Student: The target is a PIN domain-containing protein from Alphaproteobacteria: MPCVLDASAVLCLLFSEKGADMVEARLGDASISVVNYTEVLSKLVDRGLDAEEAIRDLSDLDITVLPVGQEVAEEAARLRGLSKEAGLSLGDRFCLALARGLGVPAVTTDRAWKDIAKSAGIKVELVR

The starting antibody Fv is: VH: EVQLVESGGGLVQPGGSLKLSCAASGFTFSDYSVHWVRQASGKGLEWVGRIFIGPESKATAYAASMRGRLTISRDDSKNTAFLQMNSLKSDDTAMYYCVISNESAFIQWGQGTLVTVSS VL: DIVMTQSPLSLSVTPGEPASISCRSSQSLLNGNGDNQLEWYLQKPGQSPQPLIYLASNRFSGVPDRFSGSGSGTDFTLKIIRVEAEDAGTYYCMQGMFLKYTFGQGTRLEIK

Tutor: All structures and binding effects here are computed predictions, not measurements.

Student: Numbering each chain sequentially, with target residues unprefixed, does the H:A59N, L:N33F variant lose affinity?

Tutor: Yes, predicted affinity is lost. L:F33 reaches K18 and R128, but H:N59 trades packing on L61 for a hydrogen bond to its backbone, and neighboring H:T60 loses its backbone bond with D60. Either mutation could be responsible. The start remains our reference.

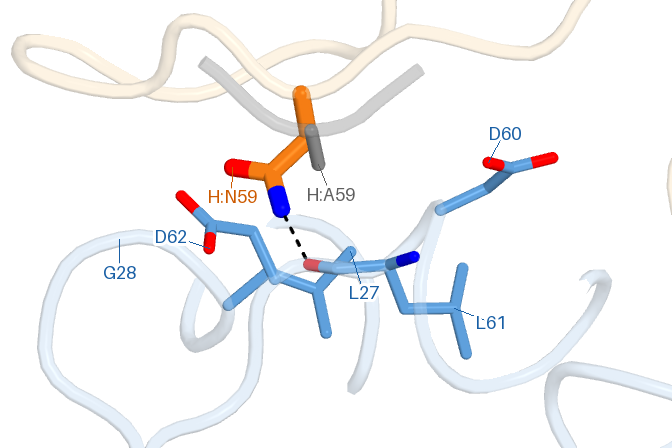
H:A59N near L27, D60 and L61, with the old side chain gray, the new orange and target residues blue. Only one of the repeated predictions is pictured each time, with dashes for its possible hydrogen bonds; some don't hold up in repeat predictions, and the text doesn't count them.

Student: True or false: H:E56K with L:N33D would cost some binding.

Tutor: False; it gains predicted binding and becomes the reference. H:K56 only grazes G28 and D29, though lysine plausibly suits that acidic spot better than glutamate. L:D33 adds a hydrogen bond to the K18 backbone, despite the like charge of nearby E17.

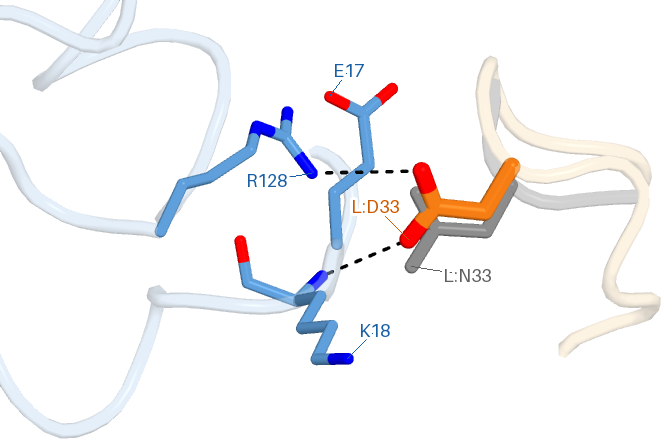
L:N33D with E17, K18 and R128.

Student: Does H:K56H with L:G32K compromise recognition?

Tutor: No, modelled recognition is essentially unaffected, so the reference stays. H:H56 remains peripheral, while L:K32 keeps glycine's backbone bond to E17 and adds packing there.

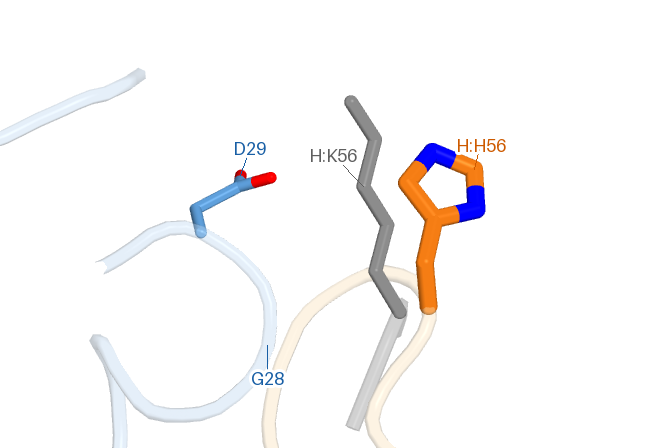
H:K56H beside G28 and D29.

Student: Does the H:S57N, L:L30D, L:N31Q, L:L99R variant bind more tightly or more loosely?

Tutor: Much more loosely, by prediction. L:L99 sits against L13, L14 and L61; arginine gains a salt bridge to E24 but leaves L61, and its charge may suit those leucines poorly. L:Q31 also drops hydrogen bonds to the F15 and S16 backbone.

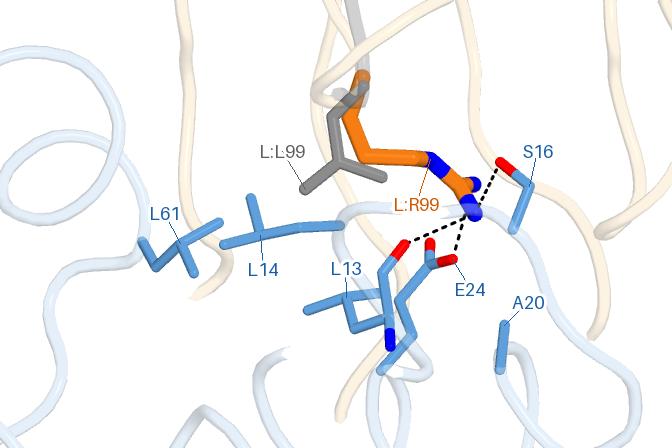
L:L99R among L13, L14, E24 and L61.

Student: How should H:K56V with L:K100H be ranked?

Tutor: Level with the reference in predicted binding, so neither is kept. L:H100 gives up salt bridges to E53 and D57 and just rests against D57, while H:V56 lies against D29. Those bridges may be dispensable, or offset by gains elsewhere.

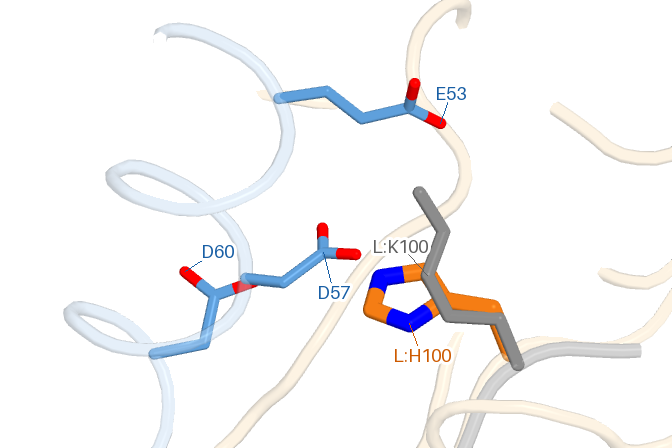
L:K100H near E53, D57 and D60.

Student: Does the H:I53A, L:F98Y variant lose affinity?

Tutor: No, it gains predicted affinity, and both carry forward. In CDR-L3, L:Y98 keeps its ring against F15, L44 and L49, adds L14 packing and hydrogen-bonds to R47. H:A53 largely withdraws from E24, so tyrosine looks the likelier contributor, though it isn't isolated.

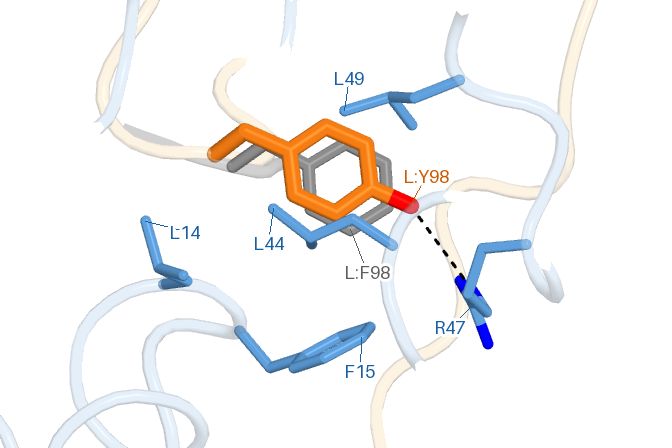
L:F98Y among L14, F15, L44, R47 and L49.

Student: True or false: H:S57G, H:F106P, L:M97Y and L:L99I together would cost binding.

Tutor: False; predicted binding improves, giving a new reference. L:Y97 keeps methionine's F15 contact and adds hydrogen bonds to S16 and R47. L:I99 leaves L13 and L61 but pairs backbones with L14. H:G57 lets go of L27, and H:106 has no steady contact either way. The credit can't be divided.

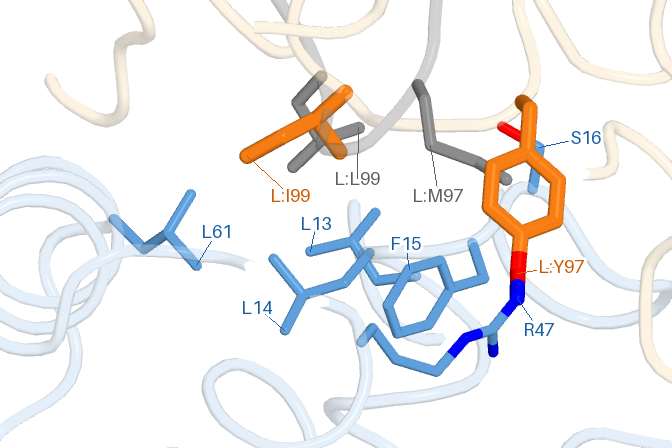
L:M97Y and L:L99I with L14, F15, S16 and R47.

Student: Do L:N31Y, L:G32P, L:D33S and L:Y98P compromise recognition?

Tutor: Yes, predicted recognition is severely compromised. CDR-L1 loses its hydrogen bonds to S16, E17 and K18, plus the salt bridge L:D33 now makes with R128. L:P98 retains L14 and L49 but loses F15, L44 and D57. Proline lacks both an aromatic ring and a backbone NH, which may matter at L:98 and L:32 respectively.

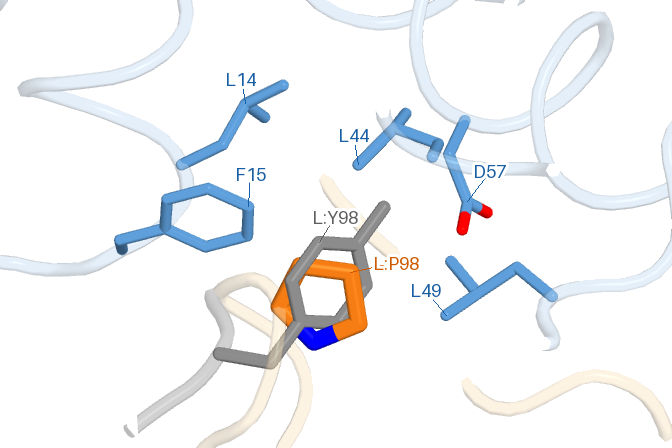
L:Y98P with L14, F15, L44, L49 and D57.

Student: Is binding tighter or looser with H:F52I, L:D33E, L:Q37R and L:I99V?

Tutor: Far looser, as modelled. H:F52 spans L13, E24, L27 and L61, whereas the smaller isoleucine reaches only E24. L:E33 loses the R128 bridge despite keeping its charge, and L:R37 loses the bond to S16. L:V99 preserves the L14 contacts.

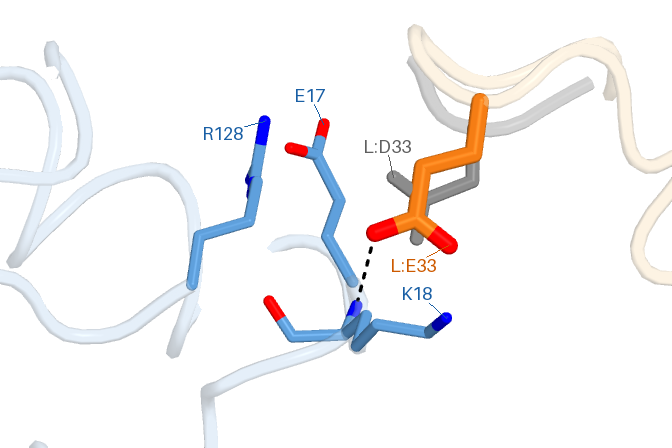
L:D33E near E17, K18 and R128.

Student: Where does H:K56N with L:I99L rank?

Tutor: Far below the reference in predicted binding. H:K56 by now forms a salt bridge with D29, which neutral asparagine cannot, although it bonds to the A25 backbone. Restoring leucine at L:99 exchanges the L14 packing and backbone pairing for contact with L13.

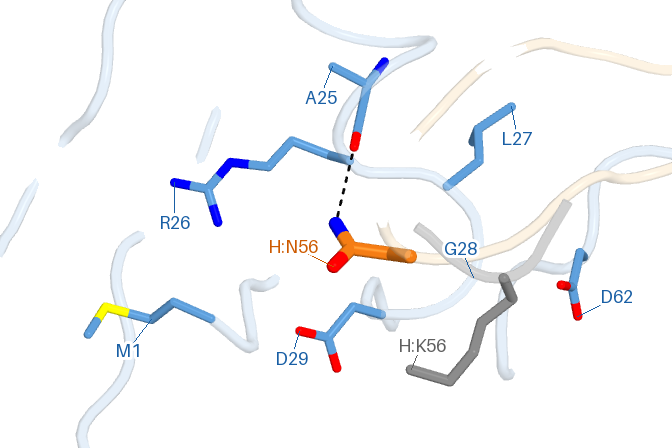
H:K56N near A25, G28 and D29.

Student: Does the H:F52R, H:A53H, H:G54Y, L:Y98K variant lose affinity?

Tutor: Yes, a large loss is predicted. H:R52 gains a salt bridge to E24 but abandons the leucines, and H:H53 leaves E24. L:K98 contacts only L14. Flexible, charged side chains seem poor substitutes for rings on these nonpolar patches.

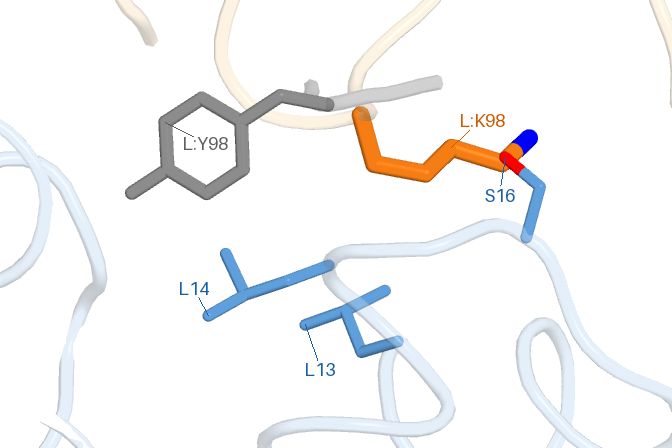
L:Y98K near L13, L14 and S16, with the old binder laid onto the new pose.

Student: True or false: H:E103Y with L:Y97N would cost binding.

Tutor: True, predicted binding is lost. In CDR-H3, H:E103 hydrogen-bonds to the backbone of G19, A20 and D21, probably capping the start of a helix; tyrosine offers only packing. L:N97 keeps F15 but loses the bonds to S16 and R47.

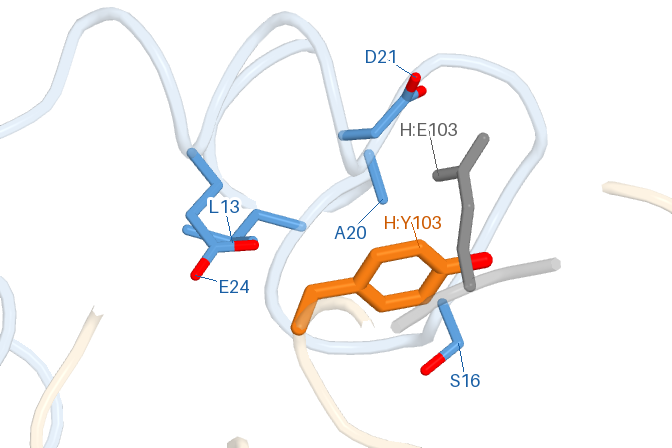
H:E103Y near S16, A20 and D21, with the old binder laid onto the new pose.

Student: Does H:A53N with L:I99L compromise recognition?

Tutor: Yes, badly, in the prediction. H:N53 loses alanine's backbone bond and packing with E24, and the H:K56 bridge to D29 disappears. L:L99 again shifts from L14 to L13. Two steep drops sharing this mutation cast suspicion on it, though neither round tests it alone.

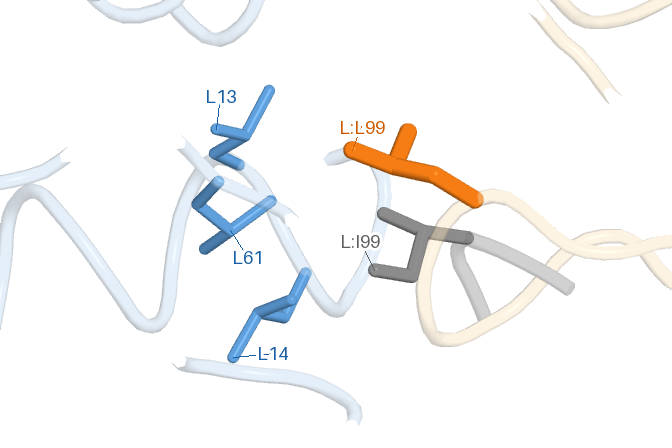
L:I99L among L13, L14 and L61.

Student: Do H:S33Q, H:A59I, H:N102D and L:G32L make binding tighter or looser?

Tutor: Much looser, by prediction. H:Q33 gains a bond to E24 and H:I59 reaches D62, but H:F52 loses L27 and L61, perhaps crowded out by the isoleucine. L:L32 also loses the backbone bond to E17.

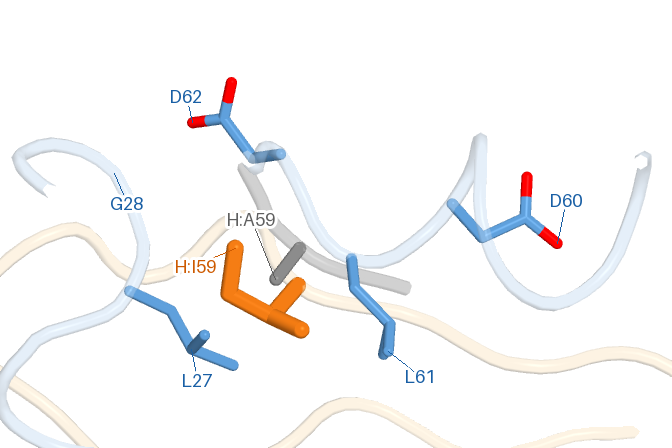
H:A59I beside L27, L61 and D62.

Student: How should the H:Y32V, H:F52L, H:G54E, L:G96Q variant be ranked?

Tutor: Far below the reference in computed binding. H:L52 keeps only E24, as isoleucine does, suggesting hydrophobicity alone is insufficient. H:V32 and H:E54 make no steady contact and L:Q96 retains its S16 bond, so contacts say little about their share.

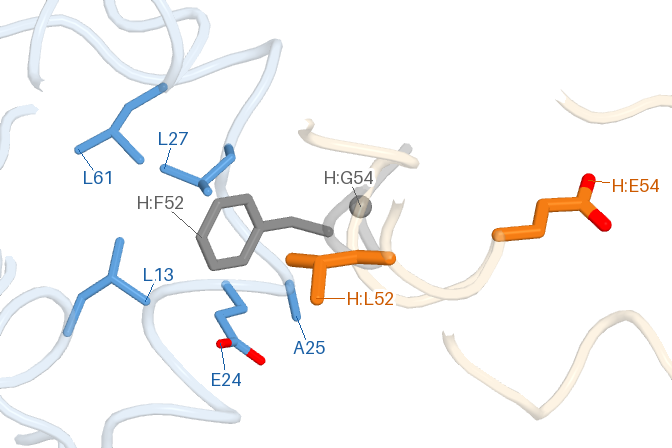
H:F52L and H:G54E with L13, E24, A25, L27 and L61.

Student: Does the H:S33N, H:K56R, L:G32S, L:Y97F variant lose affinity?

Tutor: Yes, predicted affinity falls sharply. Lacking the hydroxyl, L:F97 touches R47 without hydrogen-bonding to it. H:R56 keeps the D29 bridge but approaches positive R26, and H:A53 loses E24. H:N33 and L:S32 gain bonds to E24 and E17 respectively, so contacts only partly explain the drop.

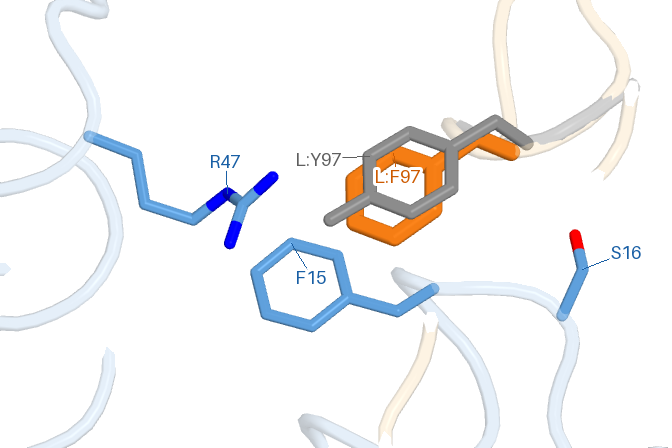
L:Y97F with F15, S16 and R47.

Student: Which design is best overall?

Tutor: The round seven design, predicted to bind far better than the start. It carries H:I53A, H:E56K, H:S57G, H:F106P, L:N33D, L:M97Y, L:F98Y and L:L99I: VH: EVQLVESGGGLVQPGGSLKLSCAASGFTFSDYSVHWVRQASGKGLEWVGRIFAGPKGKATAYAASMRGRLTISRDDSKNTAFLQMNSLKSDDTAMYYCVISNESAPIQWGQGTLVTVSS VL: DIVMTQSPLSLSVTPGEPASISCRSSQSLLNGDGDNQLEWYLQKPGQSPQPLIYLASNRFSGVPDRFSGSGSGTDFTLKIIRVEAEDAGTYYCMQGYYIKYTFGQGTRLEIK

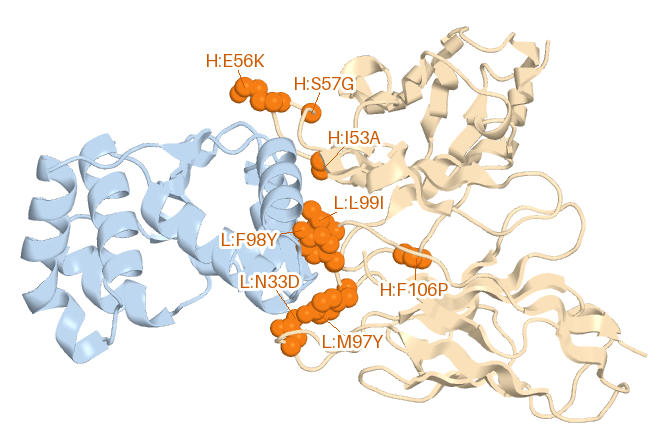
The final complex, target pale blue and binder pale orange, with side chains that differ from the start as orange spheres.

Student: What does this target want from a binder?

Tutor: Mutations come in groups here, so each preference is an inference. The predictions favor rings on the nonpolar patches: phenylalanine at H:52 across L13, L27 and L61, and tyrosines at L:97 and L:98 around F15, with hydrogen bonds to R47 and D57. They favor small alanines at H:53 and H:59, and isoleucine at L:99 against L14.

Around that core, they favor lysine at H:56 by D29, glutamate at H:103 for the G19 to D21 backbone, and L:N31, L:D33 and L:Q37 along the S16 to K18 loop, with the aspartate reaching R128. They disfavor variants that replace those rings, put charge on the leucine patches, enlarge the alanines or return L:99 to leucine, even when new contacts appear elsewhere.